A 77-residue minibinder on the N-terminal domain of bacterial DNA polymerase III delta

The target is the DNA polymerase III delta N-terminal domain-containing protein, from bacteria: MLYVYCGADADTARKKVQATIGKMLAKNPDALYFRVTPDVLKEYDFDELTGSQTLFKREYVVVLDSLFGSDEGQEIVLTNIQKIADAPHPFFVLDGQIAAPIRSKLEKYAQKIYEFSTPVNTKANTFNLFSLADALGEKNVRRLWILFREAKQRGYSDEEIHGILFWMLKSLALAAQTTTPEDAGMKPYPYNKTKRLLKNFRSQEYLEALLTKFALLPQHARRHGSPLEIELEIFILSLE
The starting design, a helical minibinder of 77 residues: RRSSLSREEAREKLEELSDLLAEAIENPPDDTEDLFEAFKDFFTFFRDVPEDFFSPEFYARFKELPRDFYDFFAKNE

This is the structural model for those sequences.
Amino acid sequence: MLYVYCGADADTARKKVQATIGKMLAKNPDALYFRVTPDVLKEYDFDELTGSQTLFKREYVVVLDSLFGSDEGQEIVLTNIQKIADAPHPFFVLDGQIAAPIRSKLEKYAQKIYEFSTPVNTKANTFNLFSLADALGEKNVRRLWILFREAKQRGYSDEEIHGILFWMLKSLALAAQTTTPEDAGMKPYPYNKTKRLLKNFRSQEYLEALLTKFALLPQHARRHGSPLEIELEIFILSLE
Amino acid sequence: RRSSLSREEAREKLEELSDLLAEAIENPPDDTEDLFEAFKDFFTFFRDVPEDFFSPEFYARFKELPRDFYDFFAKNE
Repeated sequence: MLYVYCGADADTARKKVQATIGKMLAKNPDALYFRVTPDVLKEYDFDELTGSQTLFKREYVVVLDSLFGSDEGQEIVLTNIQKIADAPHPFFVLDGQIAAPIRSKLEKYAQKIYEFSTPVNTKANTFNLFSLADALGEKNVRRLWILFREAKQRGYSDEEIHGILFWMLKSLALAAQTTTPEDAGMKPYPYNKTKRLLKNFRSQEYLEALLTKFALLPQHARRHGSPLEIELEIFILSLE
Repeated sequence: RRSSLSREEAREKLEELSDLLAEAIENPPDDTEDLFEAFKDFFTFFRDVPEDFFSPEFYARFKELPRDFYDFFAKNE
């Protein structure tokens, strides 16, 4: 049985695999734990580790730690990948970022792959947080809210989302009170786009009130003991 | 505009909205805009509520319902 814990956030990957193994060893205190690193790789016989019967007649829990960080370790894991996948006890791959061709091979054999990266480096990671700003400028409340929920599911913080939306409100307010990109400190294309979005907002006074309310939203959430997520959701869905 | 939405009225609206979602899941409409407008209108009542409006019970349900709606709309977008 093969499980993979990997990604750019190696500390989180290690913490999660260790928590999982800790639970497994608590349920089966007679299980034998093996941690295979590049430094001790030659001390282990993978035919024994992957066999249907263990030398000590006990369940094994095996961690393959940082083996993809060396050519020798990588070759041994990939050469034995079928035996590892078919083994009657768990093998945990714990590594950093794994190259795409190798990742694809691991996906064929792994029971599960857990990748702990800073958000977003796959096709599903084409999500652009600045799309929330575009939806806000268009006053497309439905799309803004869907993008907000998707950002939360992808692990963006409430503060990151607030920052993008606040930036957009500031840009709109600035475009409303200026007549040239230079006066706004903006490049011509972004300025002209922002200027056209102003038709969706009833007045400069409305934008300034909206900006002021939104600027204070994190402080308001903190004083009320409510999550900023809820305050953001109410703000988005109650837009006029 | 009125800001005197009672906790009982809010609870009733939350139940009505939950029932609308359950109906839509069982019999998906061809056009989901009316459902989204009902969902959006629900949140309009909370724009200016008092700081202590949310009881723990109401808050728990208030938090969960938007996630159920997101799951529905994400499938039908």

The site is mostly helical. At one end the target offers Val141, Arg142, Trp145, Ile146, Arg149, Glu150 and Gln153; at the other, Ile230, Glu233, Ile234 and Leu237, with Ser238 and Glu240 at the edge and His220 and His224 nearby. The binder faces it with helices 2 and 3. From helix 2, Phe36 and Phe39 lie against Trp145 and Leu237, Phe43 and Phe46 cover Ile234, and Arg47 pairs with Glu240. From helix 3, Phe62 covers Ile230 and Ile234, while Phe69, Tyr70 and Phe73 gather around Trp145.

Every structure and every outcome below is computed, not measured. Each step changes the running best, which is replaced only when a variant is predicted to improve on it.

Step 1 makes p.Phe43Ile + p.Phe46Glu + p.Glu51His, two substitutions in helix 2 and one in the loop after it. The modelled interaction gets much weaker. Phe43 covers Ile234 and Leu237, but Ile43 keeps only Leu237. Phe46 sits on Ile234, and Glu46 has no lasting contact. His51 loses the touch on His224 that Glu51 had. Arg47 also gives up its salt bridge with Glu240. A likely factor is the charged Glu46 replacing an oily ring beside Ile234, though the three changes are not separated.

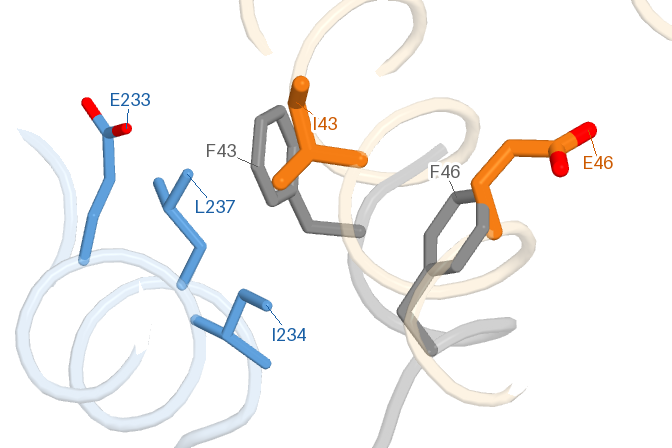
p.Phe43Ile and p.Phe46Glu near target Glu233, Ile234 and Leu237, with the old side chains gray, the new ones orange and the target's residues blue. Throughout, dashed lines are the polar contacts of just the one model drawn; the description keeps to bonds found in a majority of the models.

Step 2 makes p.Phe39Tyr + p.Tyr59Leu + p.Phe73Trp, and this is a much poorer predicted binder. In helix 2, Tyr39 keeps Phe39's contacts with Trp145 and Leu237 and adds hydrogen bonds to Trp145 and Glu233. In helix 3, Leu59 only grazes Ile230, where Tyr59 also covers Pro227, and Trp73 keeps Trp145 but drops Arg142. Arg47 again loses Glu240. New hydrogen bonds evidently do not make up for the rest, and the share of each substitution is unknown.

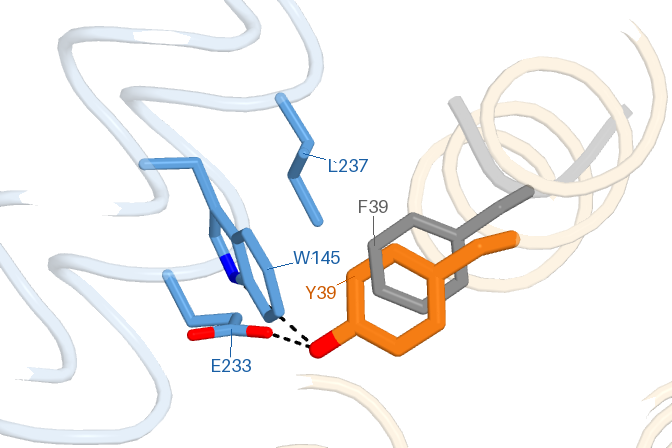
p.Phe39Tyr near target Trp145, Glu233 and Leu237.

Step 3 is p.Thr44Lys alone, in helix 2. Predicted affinity is about the same, so the running best stays. Thr44 has only a slight touch on Ser238; Lys44 lies more fully against it. The longer side chain probably reaches no partner that matters much.

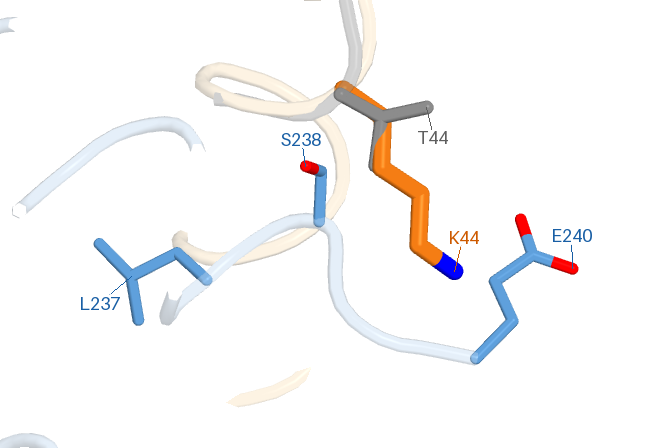
p.Thr44Lys near target Leu237, Ser238 and Glu240, with the old binder laid onto the new pose.

Step 4 is p.Glu51Pro alone, in the loop after helix 2. It is predicted to be harmless, with no real gain either, and is not carried forward. Glu51 and Pro51 both rest against His224, which suggests that the negative charge does little here.

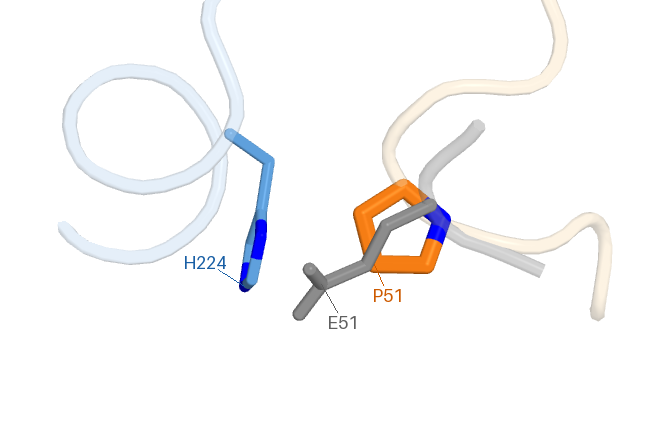
p.Glu51Pro near target His224.

Step 5 is p.Glu77Gln, at the binder's last residue. Again the modelled interaction is essentially unchanged, and the running best stays. Glu77 leans on Ile146, while Gln77 makes only faint contact with Arg142 and Ile146. This contact at the chain end seems to carry little weight.

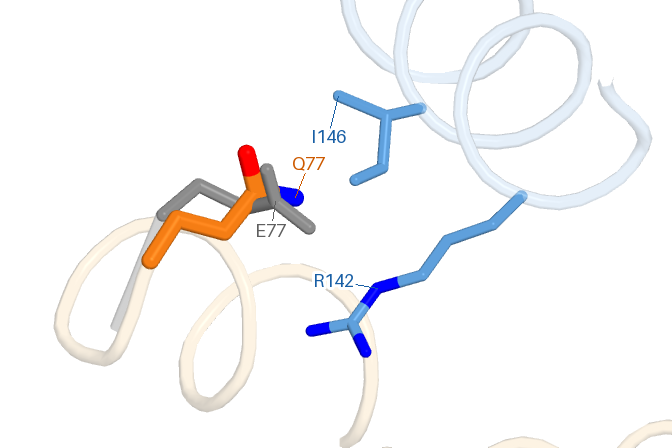
p.Glu77Gln near target Arg142 and Ile146.

Step 6 makes p.Phe36Trp + p.Phe69Tyr + p.Tyr70Leu, and together they are predicted to weaken binding greatly. Trp36 keeps all four of Phe36's partners, Val141, Arg142, Trp145 and Leu237, and Tyr69 still meets Trp145. Leu70 keeps Trp145 and Arg149 but loses Ile146, Glu150 and Gln153. Leucine's smaller, non-aromatic side chain probably covers less here than tyrosine, but the other two substitutions may also contribute.

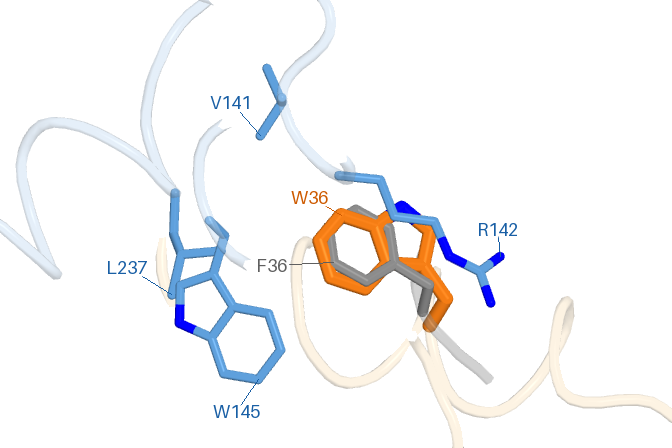
p.Phe36Trp near target Val141, Arg142, Trp145 and Leu237.

Step 7 is p.Phe62Tyr alone, in helix 3. It is a poorer predicted binder. Tyr62 touches the same residues as Phe62, Ile230 and Ile234, so the contacts themselves do not explain the loss. The one added group is a polar hydroxyl, which may be unwelcome beside two isoleucines.

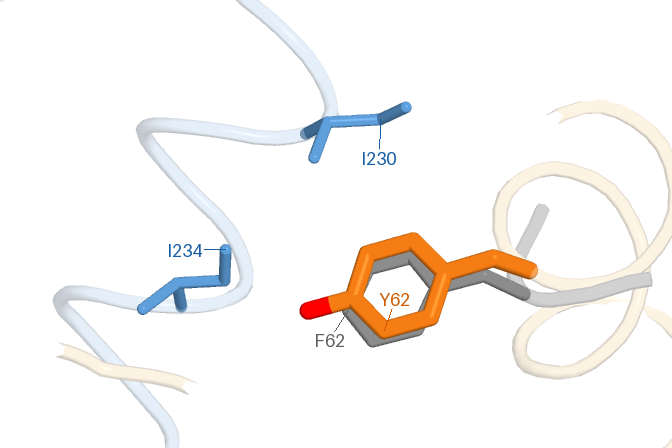
p.Phe62Tyr near target Ile230 and Ile234.

Step 8 is p.Phe36His alone, in helix 2. The substitution is predicted to be very harmful. Phe36 touches Val141, Arg142, Trp145 and Leu237; the model cannot place His36 reliably, so its contacts cannot be read. Histidine is smaller and more polar than phenylalanine, which probably suits this largely oily spot poorly.

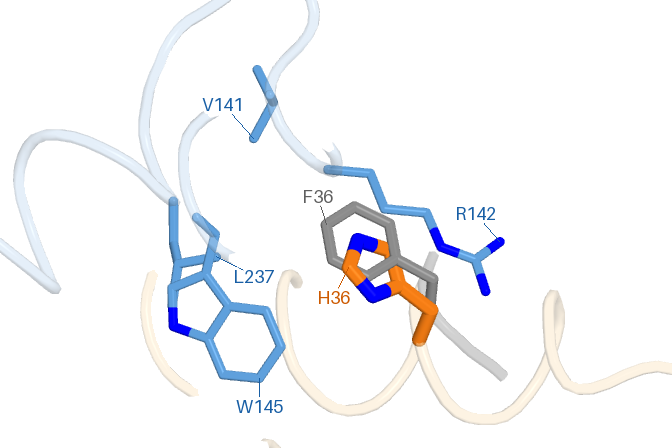
p.Phe36His near target Val141, Arg142, Trp145 and Leu237.

Step 9 makes p.Pro66Ser + p.Phe69His + p.Tyr70His, all in helix 3. Predicted affinity is much lower. Ser66 trades Pro66's contact with Glu233 for a hydrogen bond to it, and His69 stays on Trp145. His70 keeps Trp145, Ile146 and Arg149 and bonds to the backbone of Ile146, but loses Glu150 and Gln153. Two more polar rings around Trp145 may be part of the cost.

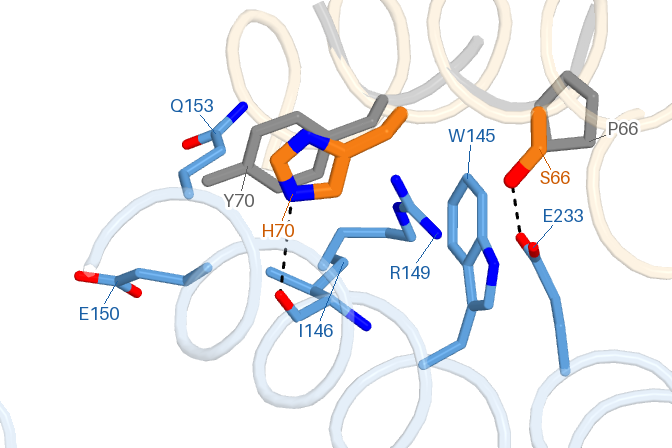
p.Tyr70His and p.Pro66Ser near target Trp145, Ile146, Arg149, Glu150, Gln153 and Glu233.

Step 10 makes p.Phe36Leu + p.Phe39Ile + p.Pro66Glu, and the modelled interaction becomes far weaker. Leu36 keeps only Arg142, and Ile39 just brushes Leu237, so both lose Trp145. Glu66 forms a salt bridge with Arg149 but also sits near Glu229 and Glu233, which share its negative charge. The whole binder settles differently, and Thr32 and Glu33 both let go of Arg142. With so much moving at once, no single substitution can be blamed.

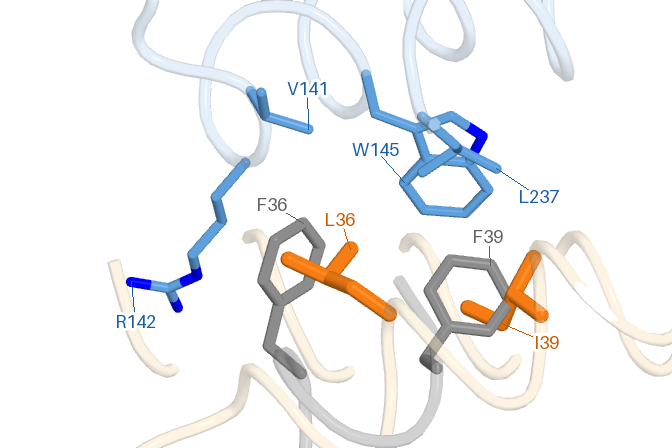
p.Phe36Leu and p.Phe39Ile near target Val141, Arg142, Trp145 and Leu237.

Step 11 is p.Phe39Leu alone, in helix 2. It is predicted to strengthen binding, and Leu39 is carried forward in the new running best. Leu39 still covers Trp145 and Leu237, as Phe39 did, while Phe46 loses Ile234. The contact list does not explain the gain; it shows only that an oily side chain smaller than phenylalanine can hold both partners.

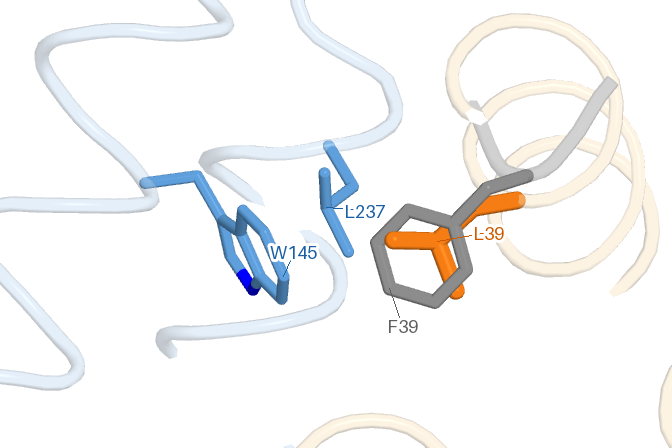
p.Phe39Leu near target Trp145 and Leu237.

Step 12 makes p.Thr44His + p.Tyr70Leu + p.Glu77Asn on that design. The result is a much poorer predicted binder. His44 now reaches Glu240. Leu70 keeps Trp145 and Arg149 but loses Ile146, and Asn77 gives up the salt bridge that Glu77 makes with Arg142 in this running best. Phe69 also comes away from Trp145. The smaller Leu70 may again leave part of the site uncovered, though its effect is not isolated.

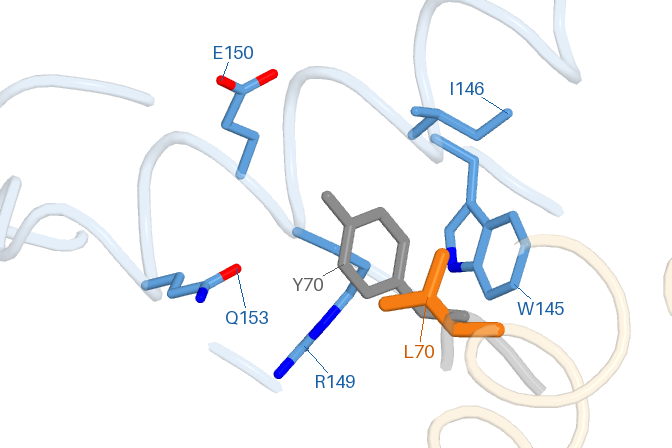
p.Tyr70Leu near target Trp145, Ile146, Arg149, Glu150 and Gln153.

Step 13 makes p.Val49Ser + p.Glu51Pro + p.Glu77Gln, two in the loop after helix 2 and one at the chain end. Predicted affinity is higher, and all three are carried forward with Leu39. Residue 49 has no lasting target contact before or after. Pro51 now meets Ile234, and Gln77 gives up the salt bridge with Arg142. Nearby, Phe46 regains Ile234, the backbone of Arg47 hydrogen-bonds to Lys213, and Asp48 forms a salt bridge with Lys213. These new contacts around the loop may account for the gain, but no one substitution can be credited.

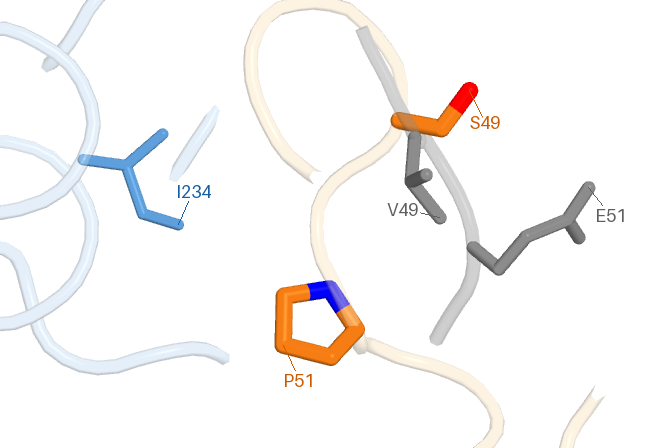
p.Glu51Pro and p.Val49Ser near target Ile234, with the old binder laid onto the new pose.

Step 14 makes p.Phe46Ile + p.Pro66Ser + p.Phe69Met. Together they are predicted to be harmful. Ile46 still covers Ile234, Ser66 hydrogen-bonds to Glu233, and Met69 still touches Trp145. What disappears is the hold on Lys213, from both Asp48 and the backbone of Arg47. Arg47 instead sits close to Lys213, where two positive charges probably repel.

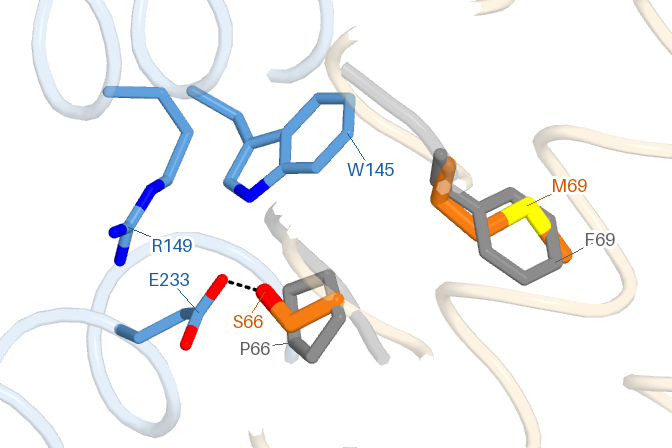
p.Pro66Ser and p.Phe69Met near target Trp145, Arg149 and Glu233.

Step 15 makes p.Phe43Asn + p.Arg47Ser + p.Asp48Leu, and predicted affinity falls sharply. Asn43 keeps Leu237 and gains a hydrogen bond to Ser238, but loses Glu233 and Ile234. Ser47 has only a faint touch on Ile234, in place of Arg47's contacts with Lys213, Ser238 and Glu240. Leu48 cannot replace Asp48's salt bridge with Lys213. Losing two charged partnerships is a plausible cause, alongside the loss of Phe43's ring.

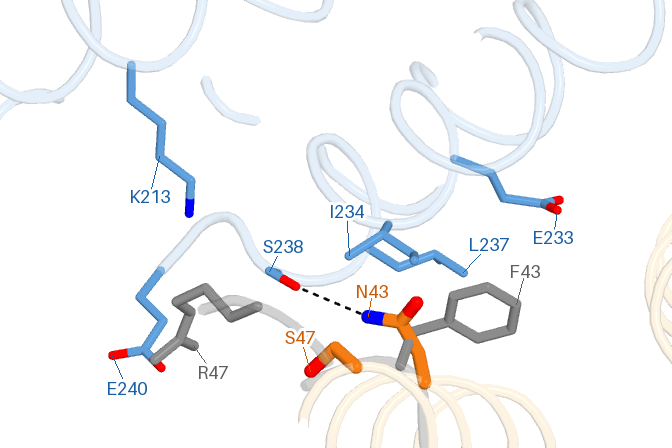
p.Phe43Asn and p.Arg47Ser near target Lys213, Glu233, Ile234, Leu237, Ser238 and Glu240.

Step 16 makes p.Phe36Lys + p.Phe69Leu + p.Phe73Arg. The modelled interaction gets much weaker. The three phenylalanines all touch Trp145, yet none of their replacements can be placed with confidence, so no new contacts can be described. Two added positive charges in a patch that already holds Arg142 are a likely problem.

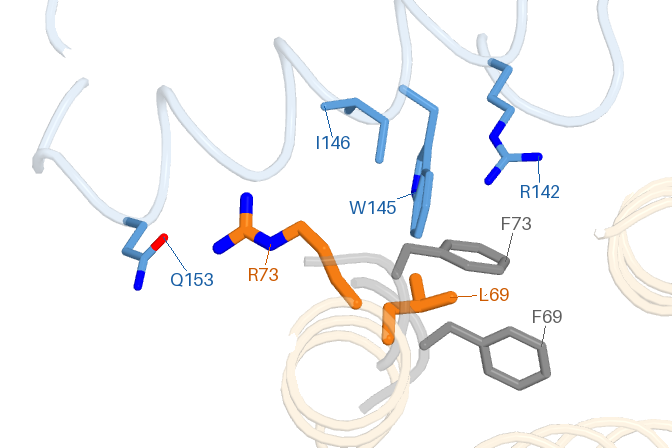
p.Phe73Arg and p.Phe69Leu near target Arg142, Trp145, Ile146 and Gln153, with the variant laid onto the earlier design's pose.

Step 17 makes p.Lys40Thr + p.Arg47Tyr + p.Tyr70Ile, and it is predicted to weaken binding greatly. Thr40 moves from Val141 to Leu237. Tyr47 keeps the backbone hydrogen bond to Lys213 but loses Arg47's salt bridge with Glu240 and its side chain's bond to the backbone of Ser238. Ile70 holds Trp145 and Arg149 but not Ile146 or Glu150. Tyrosine has no positive charge to offer Glu240, which may explain part of the loss.

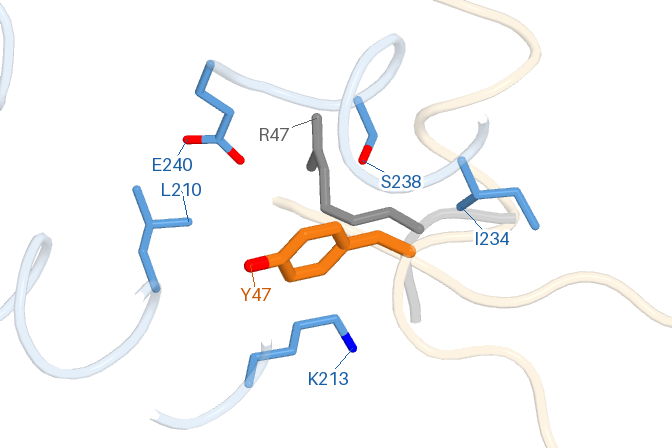
p.Arg47Tyr near target Leu210, Lys213, Ile234, Ser238 and Glu240.

Step 18 makes p.Thr32Ser + p.Pro50Arg + p.Phe62Tyr, and this too is a much poorer predicted binder. Ser32 keeps the hydrogen bond to Arg142. Arg50 only skims His220, which Pro50 covers, and Tyr62 keeps Ile230 but loses Ile234. The links to Lys213 from Asp48 and the backbone of Arg47 are gone as well. Tyr62 is a reasonable suspect, since the same substitution does harm alone in step 7.

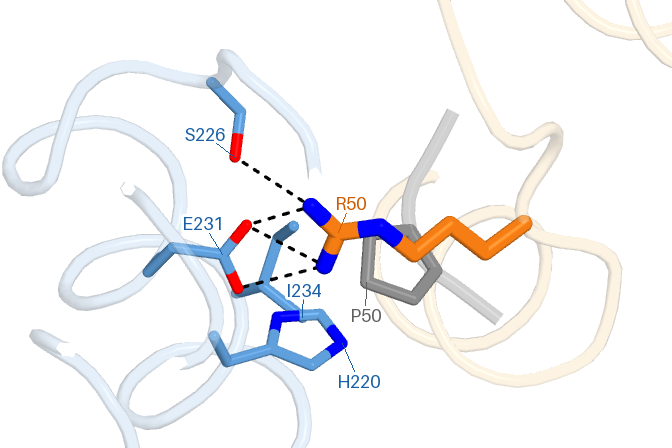
p.Pro50Arg near target His220, Ser226, Glu231 and Ile234.

The overall best is therefore the step 13 design, which carries p.Phe39Leu + p.Val49Ser + p.Glu51Pro + p.Glu77Gln. It is predicted to bind far more strongly than the start, and its modelled interface is confident.
The final design: RRSSLSREEAREKLEELSDLLAEAIENPPDDTEDLFEALKDFFTFFRDSPPDFFSPEFYARFKELPRDFYDFFAKNQ

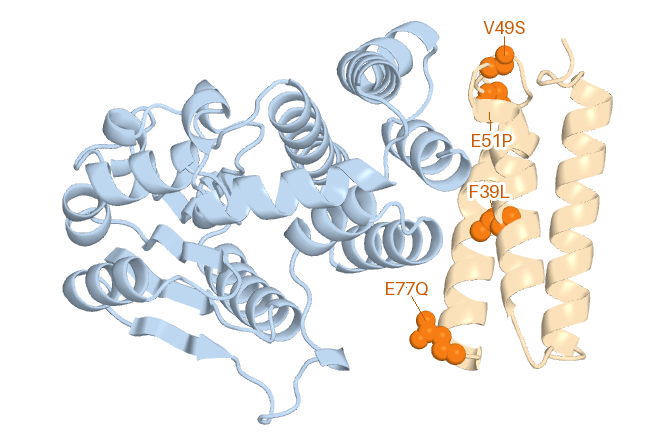
The whole final complex, with the target pale blue, the binder pale orange and the side chains that differ from the start shown as orange spheres.

What does this target want from a binder? Around Trp145, the predictions favor oily and aromatic side chains: Phe36, Phe69, Tyr70 and Phe73. Histidine at 36 is very harmful by itself; the other replacements at these four positions lose only in company, so their own costs are uncertain. Position 39 favors leucine over phenylalanine, while tyrosine and isoleucine there appear only in losing combinations.

Over Ile230, Ile234 and Leu237, the predictions favor keeping Phe43, Phe46 and Phe62. The hydroxyl of Tyr62 is best avoided; the evidence at 43 and 46 comes from combinations. At the edge, Arg47 suits Glu240 and Asp48 suits Lys213. Designs that lose these charge pairs tend to do worse, but always with other changes present.

Some positions are forgiving. Lysine at 44, proline at 51 and glutamine at 77 each make little difference alone in the starting design, although the last two belong to the combination that helps. Above all, a new hydrogen bond is no guarantee: several losing variants gain one while giving up contact elsewhere.